# Editing a nanobody against a putative Se/S carrier protein-like domain

The target is a putative Se/S carrier protein-like domain-containing protein from Bacillota.

Target sequence: MLSCVITFPSVYHAFRAKKILRENGILAELIPVPRELSASCEGLAAQVAEHEVDRAVEVLGAKGIAMLQKGVKLIQAY

Starting nanobody: EVQLVESGGGLVQAGGSLRLFCAASGFTVSDYPVAWLRQAPGKRREWVALINDDGETVYADSVKDRFTISRDNAKNTVSLQMNSLKPEDTAIYFCARFTEDNTPLWGQGTQVTVSS

In silico complex, binder last:
């Protein structure tokens, strides 16, 4: 389902990103950043479908939203 | 002066329930994302739950369907309802307010101990 993540510098970036993606018809679920992707426990990631992740990154970039990791596939998506 | 004060911690048997409260002063809780995090002895602080300024919530997988974060704007508090508690939920629970520059304001924490 949702199998790729985009990570952000802050909680605010993550929520703004989800809103922008929703306005552009892209489903995103916010989750805590998986530990295998970050030593920090304080971040949020946007989880999106693999087939939409390139478009999601493009949309967020056009809106000026800073991103750290731009579409990392989750191996543990069970 | 802005401040968060946690309360409601205590000792509870496994399978039991507990409700934590985070009282804010100096700012309005509905204007910011507010989260609960926890830290067990010898472990890193970890995410539990967050409520955004528009009321949207996020939960760690380990507490999903057992914990509920909510906000009471009249009392200027955020609370965490914890059901079906397990010994691994034992930790100091902190509330935090986040800002746009990602500088969190932390409370002092409240101890939750779950016995078997």

Every structure and outcome here is a computed prediction, with no binding measurements involved.

## 1. Asn52Gln

In the starting nanobody, our first parent, Asn52 of CDR2 rests against the target's Phe15. What happens when its amide side chain grows by one carbon?

Prediction: The edit is computed to be unfavorable, and the parent stays. The model cannot place this candidate reliably, so it is only an inference that the longer side chain fits poorly beside Phe15.

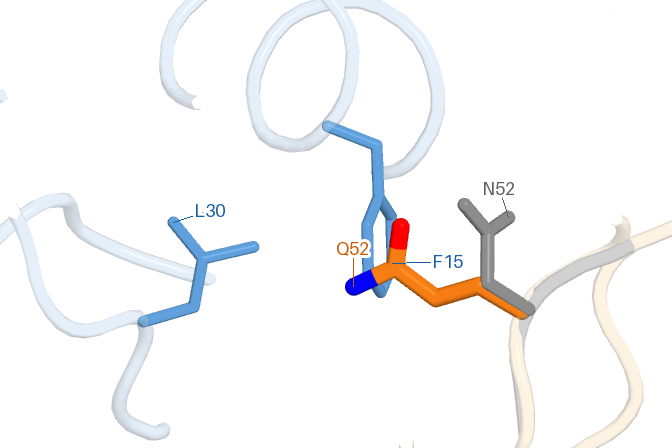
Asn52Gln laid onto the parent's pose, with the old side chain in gray, the new one in orange and target Phe15 and Leu30 in blue. The close-ups each come from a single predicted structure, whose polar contacts are dashed; the text goes by what most predictions agree on, which may be fewer bonds.

## 2. Pro33Tyr + Phe98Met + Thr103Asn

Pro33 in CDR1 touches target Val11 and Tyr12. In CDR3, Phe98 touches that same valine, while Thr103 has no lasting contact. How do the three replacements fare together?

Prediction: This candidate is expected to be a stronger binder and becomes the parent. Tyr33 keeps proline's contacts and reaches target Phe15, while Met98 stays on Val11. Both now hydrogen-bond through their backbones to target Tyr12.

Elsewhere, binder Glu100 gains a salt bridge to target Arg16, and the backbone of binder Arg45 bonds to target Arg35. Binder Glu56 loses its salt bridge to target Lys18, and binder Asn102 leaves target Ser10. Fuller coverage of the hydrophobic patch may explain the gain, but no single edit can take the credit.

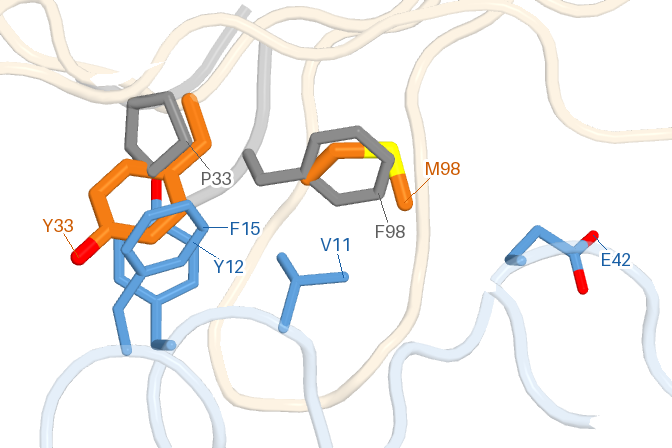
Pro33Tyr and Phe98Met with target Val11, Tyr12, Phe15 and Glu42.

## 3. Tyr33Arg

Binder Tyr33 now covers Val11, Tyr12 and Phe15 on a target helix. Can a long, positively charged arginine do that job?

Prediction: The candidate is far less likely to bind, by the model, and is dropped. No dependable complex emerges. Burying a charge against this largely nonpolar patch is probably costly.

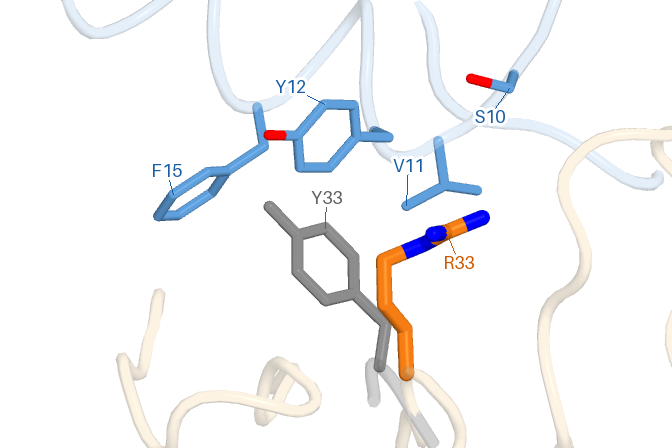
Tyr33Arg beside target Ser10, Val11, Tyr12 and Phe15.

## 4. Tyr33Ile

Binder Tyr33 meets target Val11, Tyr12 and Phe15 with an aromatic ring. What if a branched aliphatic side chain takes its place?

Prediction: The edit is predicted to be harmless, but with no clear gain the parent keeps tyrosine. Ile33 holds the same contacts and backbone hydrogen bond, suggesting that a ring is not essential. Binder Leu50 reaches target Leu44 and binder Glu56 regains target Lys18, while binder Arg45 loses its bond to target Arg35.

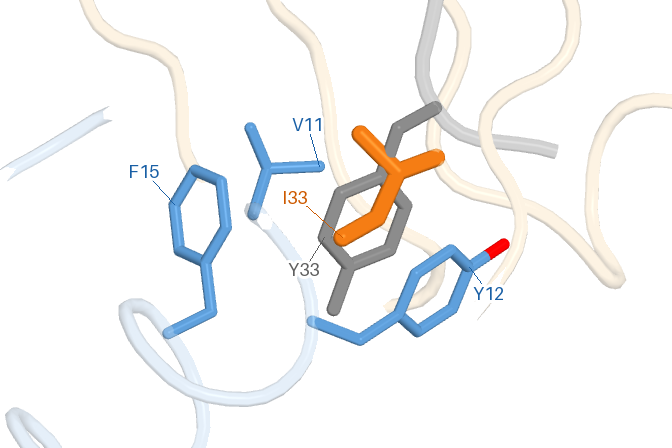
Tyr33Ile against target Val11, Tyr12 and Phe15.

## 5. Asn102Trp

Asn102 in CDR3 only grazes the target's loop residues Pro9 and Glu42. What does a much larger side chain do here?

Prediction: Tryptophan is predicted to be very harmful and is not kept. The model finds no convincing placement for the nanobody. The bulky indole may lack room at a site that accommodates a small polar amide.

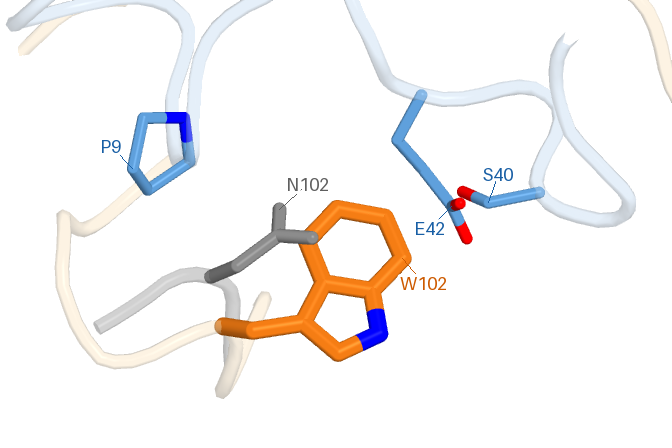
Asn102Trp laid onto the parent's pose, near target Pro9, Ser40 and Glu42.

## 6. Tyr32Pro

Tyr32 in CDR1 makes only glancing contact with target Tyr12. Does swapping it for proline matter?

Prediction: The candidate is inferior by the score, so Tyr32 stays. There is no trustworthy complex to inspect. Proline restricts the backbone and removes its amide hydrogen, which could distort the loop that presents binder Tyr33.

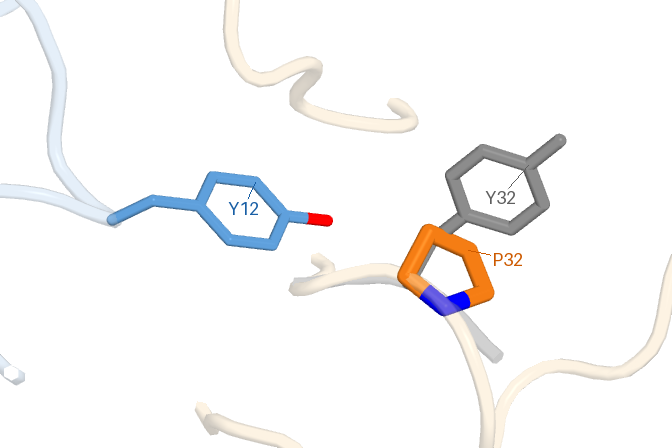
Tyr32Pro next to target Tyr12.

## 7. Pro104His

Pro104 in CDR3 lies just within reach of target Glu42. How does histidine compare?

Prediction: The edit is predicted to be helpful, and this candidate becomes the parent. His104 hydrogen-bonds to Glu42. Binder Glu100 also reaches target His13, and binder Asn102 bonds to the backbone of target Pro9, although binder Arg45 loses its backbone bond to target Arg35. A likely reason for the gain is that histidine offers the carboxylate a hydrogen-bond donor, which proline lacks.

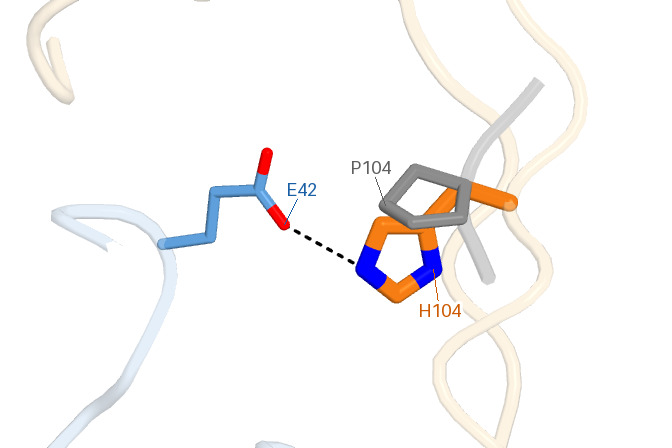
Pro104His beside target Glu42.

## 8. Tyr33Met

In the new parent, Tyr33 still lies across target Val11, Tyr12 and Phe15. Can flexible, nonpolar methionine stand in?

Prediction: This candidate is expected to be a weaker binder and is set aside. Met33 retains the local contacts and backbone hydrogen bond, but binder Glu100 slips off target His13. Methionine may hold the patch less firmly than the stiffer tyrosine or isoleucine.

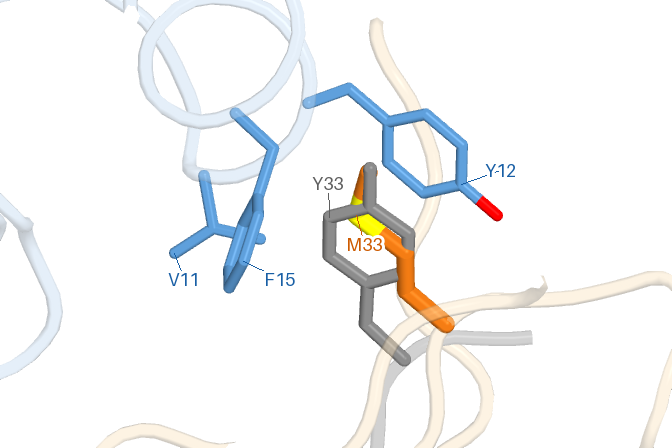
Tyr33Met with target Val11, Tyr12 and Phe15.

## 9. Tyr33Leu

Leucine is an isomer of isoleucine that branches one carbon farther out. How does it fare in place of binder Tyr33, on target Val11, Tyr12 and Phe15?

Prediction: The edit is computed to be strongly unfavorable, and the parent stands. Leu33 touches the same residues but loses the backbone hydrogen bond to Tyr12. Since isoleucine keeps that bond and is tolerated, shape seems to matter as well as hydrophobicity.

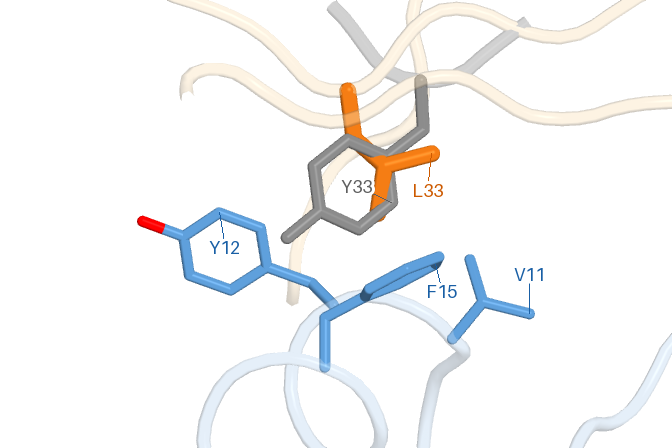
Tyr33Leu facing target Val11, Tyr12 and Phe15.

## 10. Tyr33Phe

Binder Tyr33 brings both a ring and a hydroxyl to target Val11, Tyr12 and Phe15. What happens with the ring alone?

Prediction: The candidate is about level with the parent by the score, and tyrosine stays. Phe33 preserves the packing and the backbone hydrogen bond, and binder Trp47 gains a bond to the backbone of target Glu42. The hydroxyl appears to contribute little.

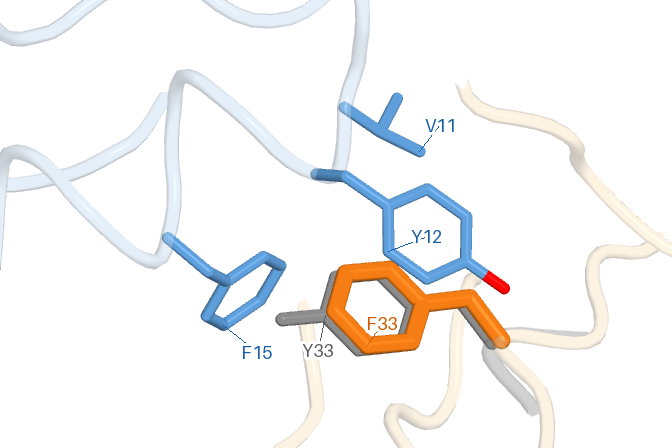
Tyr33Phe alongside target Val11, Tyr12 and Phe15.

## 11. Tyr33Met + Asn52Asp + Thr99Asp

Binder Tyr33 covers the target's hydrophobic patch, binder Asn52 touches target Phe15, and Thr99 in CDR3 brushes target Ser10 and Tyr12. What comes of combining methionine with two new negative charges?

Prediction: The candidate is expected to be a much weaker binder and is discarded. Its position on the target is uncertain. Methionine alone costs less, so the aspartates probably add to the penalty, perhaps by putting charge near aromatic rings. Their separate effects are unknown.

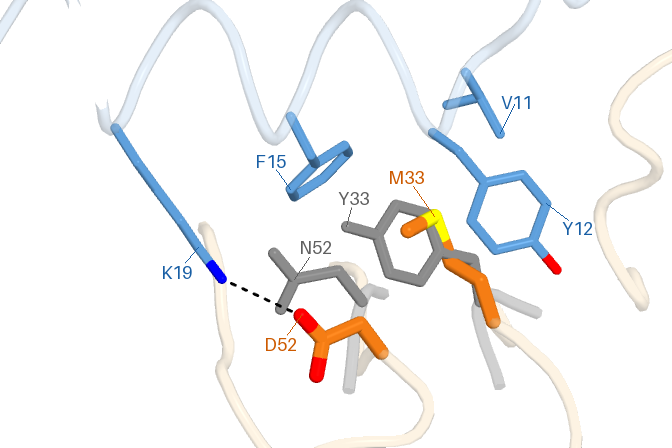
Tyr33Met and Asn52Asp with target Val11, Tyr12, Phe15 and Lys19.

## 12. Tyr33His

Can a smaller, more polar ring replace binder Tyr33 against target Val11, Tyr12 and Phe15?

Prediction: With histidine the nanobody is less likely to bind, by the model, so the parent is retained. His33 keeps the same partners and backbone hydrogen bond, and the contacts therefore do not explain the drop. Imidazole may simply be too polar for this patch.

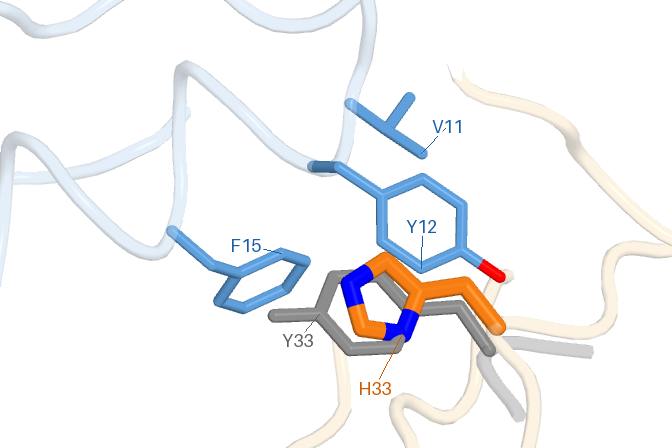
Tyr33His near target Val11, Tyr12 and Phe15.

## 13. Glu100Asp

Glu100 in CDR3 lies against target Tyr12 and His13 and forms a salt bridge with target Arg16. What if the same charge sits on a shorter side chain?

Prediction: The edit is predicted to be harmful and is not carried forward. Asp100 keeps the salt bridge, touches Tyr12 and Arg16 and hydrogen-bonds to Tyr12, but it leaves His13 and the nanobody shifts. Binder Tyr33 gains contact with Arg16 while losing target Val11 and its backbone bond to Tyr12.

There are compensations: binder Trp47 reaches Val11, binder Asp53 pairs with target Lys19, and binder Arg44 moves away from the like charge of target Arg35. Even so, glutamate's reach seems to support a better overall fit.

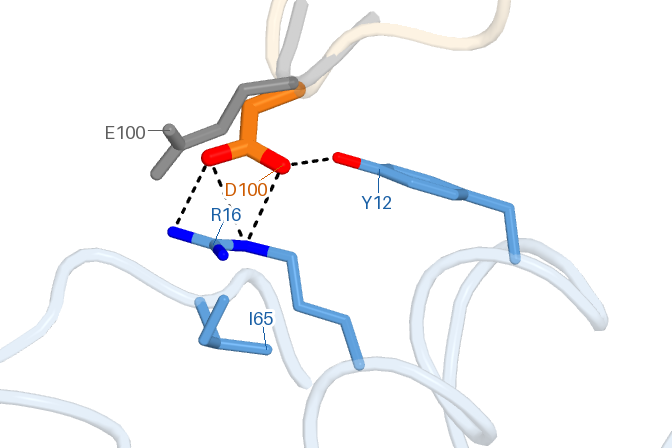
Glu100Asp with the parent laid onto the new pose, showing target Tyr12, Arg16 and Ile65.

## 14. Tyr33Ile + Glu56Gly + Val58Leu

Binder Tyr33 shares target Phe15 with Glu56 and Val58 of CDR2, and Val58 also touches target Leu30 and Leu44. What follows from reshaping all three?

Prediction: The combination is inferior by the score, leaving the parent in place. Ile33 keeps tyrosine's contacts, but Gly56 has no stable partner, Leu58 loses Leu44, and binder Glu100 loses target His13. Isoleucine alone is tolerated in an earlier parent, so thinner CDR2 packing is a plausible cause, though neither CDR2 edit is isolated.

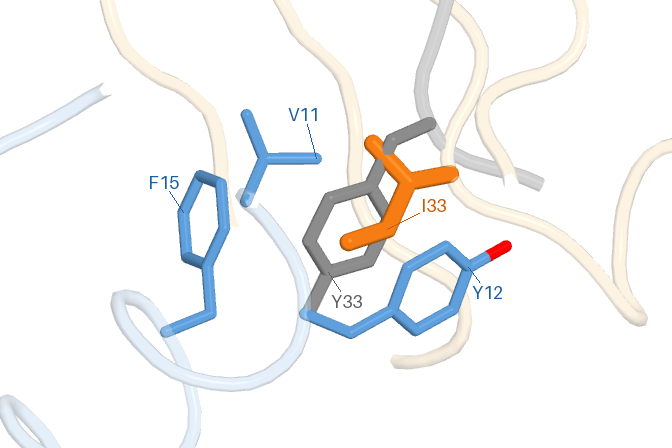
Tyr33Ile shown with target Val11, Tyr12 and Phe15.

## 15. Tyr32Phe + Tyr33Ala + Tyr59Arg

Binder Tyr32 skims target Tyr12, binder Tyr33 covers the hydrophobic patch, and Tyr59 in CDR2 lightly touches target Pro32. What is the effect of exchanging these three tyrosines?

Prediction: The set is computed to be highly unfavorable and is rejected. No reliable binding arrangement appears. Alanine would leave much of the patch uncovered, but the other edits may contribute too.

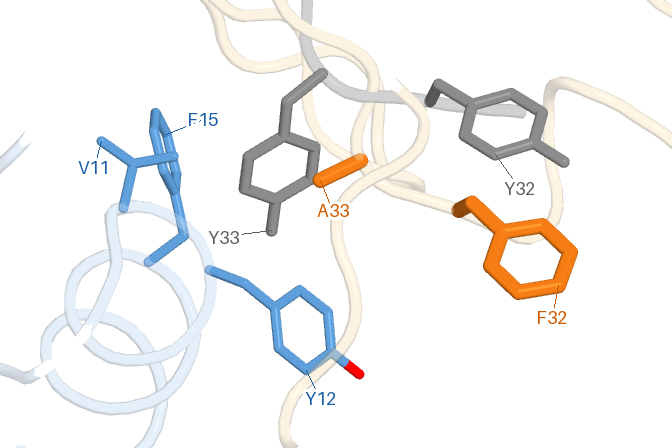
Tyr33Ala and Tyr32Phe beside target Val11, Tyr12 and Phe15.

## 16. Tyr33Trp + Thr99Val + Glu100Asp

Binder Tyr33 sits on the hydrophobic patch, binder Thr99 grazes target Ser10 and Tyr12, and binder Glu100 meets target Tyr12, His13 and Arg16. How do a larger ring, a nonpolar valine and a shorter acid combine?

Prediction: This candidate is far inferior by the score, and none of its edits is kept. The model settles on no credible complex. Glu100Asp is unfavorable alone and tryptophan might crowd the helix, but their shares of the loss cannot be separated.

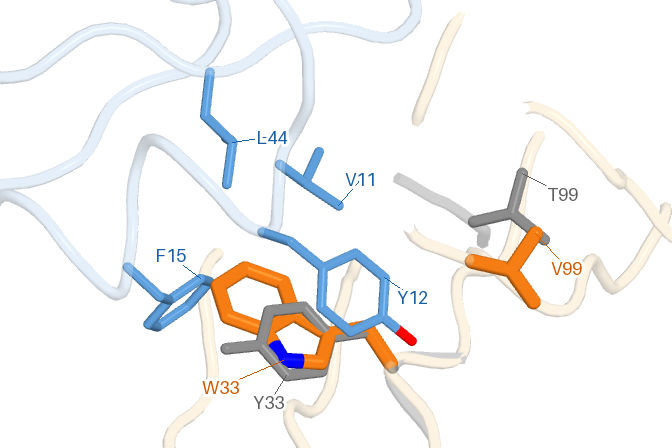
Tyr33Trp and Thr99Val laid onto the parent's pose, with target Val11, Tyr12, Phe15 and Leu44.

## 17. Leu50Phe

Leu50 in CDR2 nestles against target Val11 and Phe15. How does a bigger, aromatic side chain do there?

Prediction: The candidate is expected to be a weaker binder, so leucine remains. Phe50 keeps both contacts and adds target Leu44, while the binder's framework Trp106 loses contact with target Glu42. The extra bulk may gain local packing at the expense of the fit elsewhere.

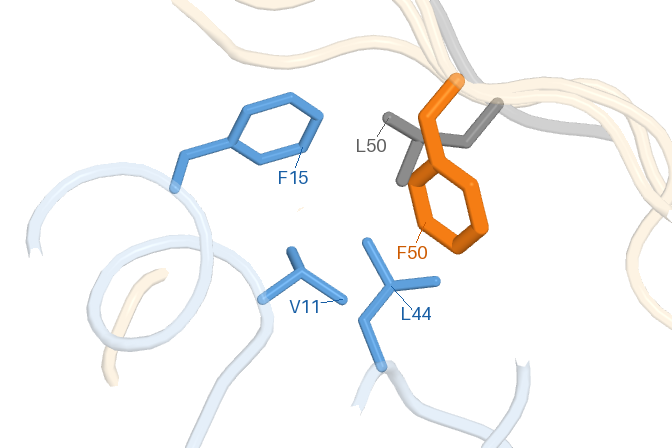
Leu50Phe among target Val11, Phe15 and Leu44.

## 18. Tyr32Val

Binder Tyr32 has only marginal contact with target Tyr12. What does a compact, branched valine change?

Prediction: The candidate is superior by the score and becomes the parent. Val32 also only grazes Tyr12, so the contacts do not account for the gain. As proline is unfavorable here, this position may act through the shape of CDR1.

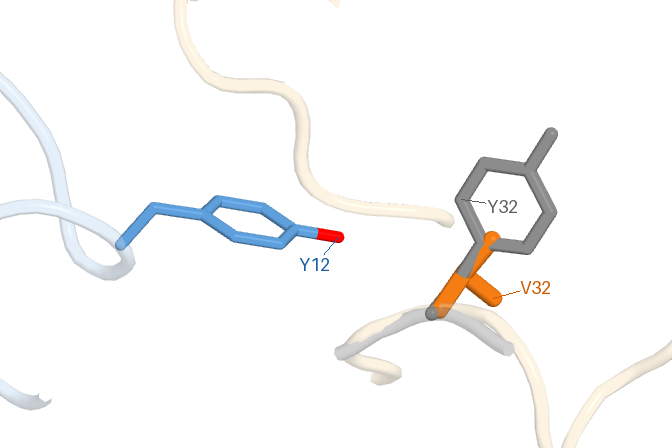
Tyr32Val near target Tyr12.

## The best design

The best design carries Tyr32Val + Pro33Tyr + Phe98Met + Thr103Asn + Pro104His. It is far more likely to bind than the starting nanobody, by the model, although confidence in its predicted interface is only moderate.

Final sequence: EVQLVESGGGLVQAGGSLRLFCAASGFTVSDVYVAWLRQAPGKRREWVALINDDGETVYADSVKDRFTISRDNAKNTVSLQMNSLKPEDTAIYFCARMTEDNNHLWGQGTQVTVSS

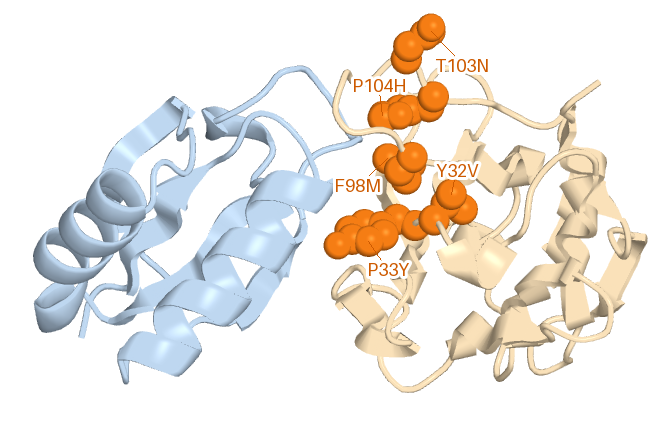
The whole final complex, with the target in pale blue, the binder in pale orange and side chains that differ from the start as orange spheres.

## What this target wants from a binder

The predictions favor well-fitted nonpolar cover for target Val11, Tyr12 and Phe15, with hydrogen bonds to Tyr12 from the backbones of binder positions 33 and 98. At position 33, tyrosine, phenylalanine and isoleucine serve about equally. Methionine and histidine fare worse, and leucine and arginine much worse. Binder Leu50, Asn52, Glu56, Val58 and Met98 complete the cover, while framework Trp47 lies on target Pro32, Glu42 and Leu44.

Around that core, the predictions favor polar partners with suitable reach: binder Glu100 for target Arg16, a donor such as binder His104 for target Glu42, and the small binder Asn102 for the backbone of target Pro9. In the final model, Glu42 is held by the binder's framework, through a salt bridge with Arg45 and packing from Leu37 and Trp106. The His104 bond is no longer among the main contacts, so its role is less certain. At binder position 32, valine is preferred despite making little contact.

The changes to avoid in the binder, by these predictions, are proline at 32, a positive charge at 33, larger side chains at 50, 52 and 102, and a shorter acid at 100.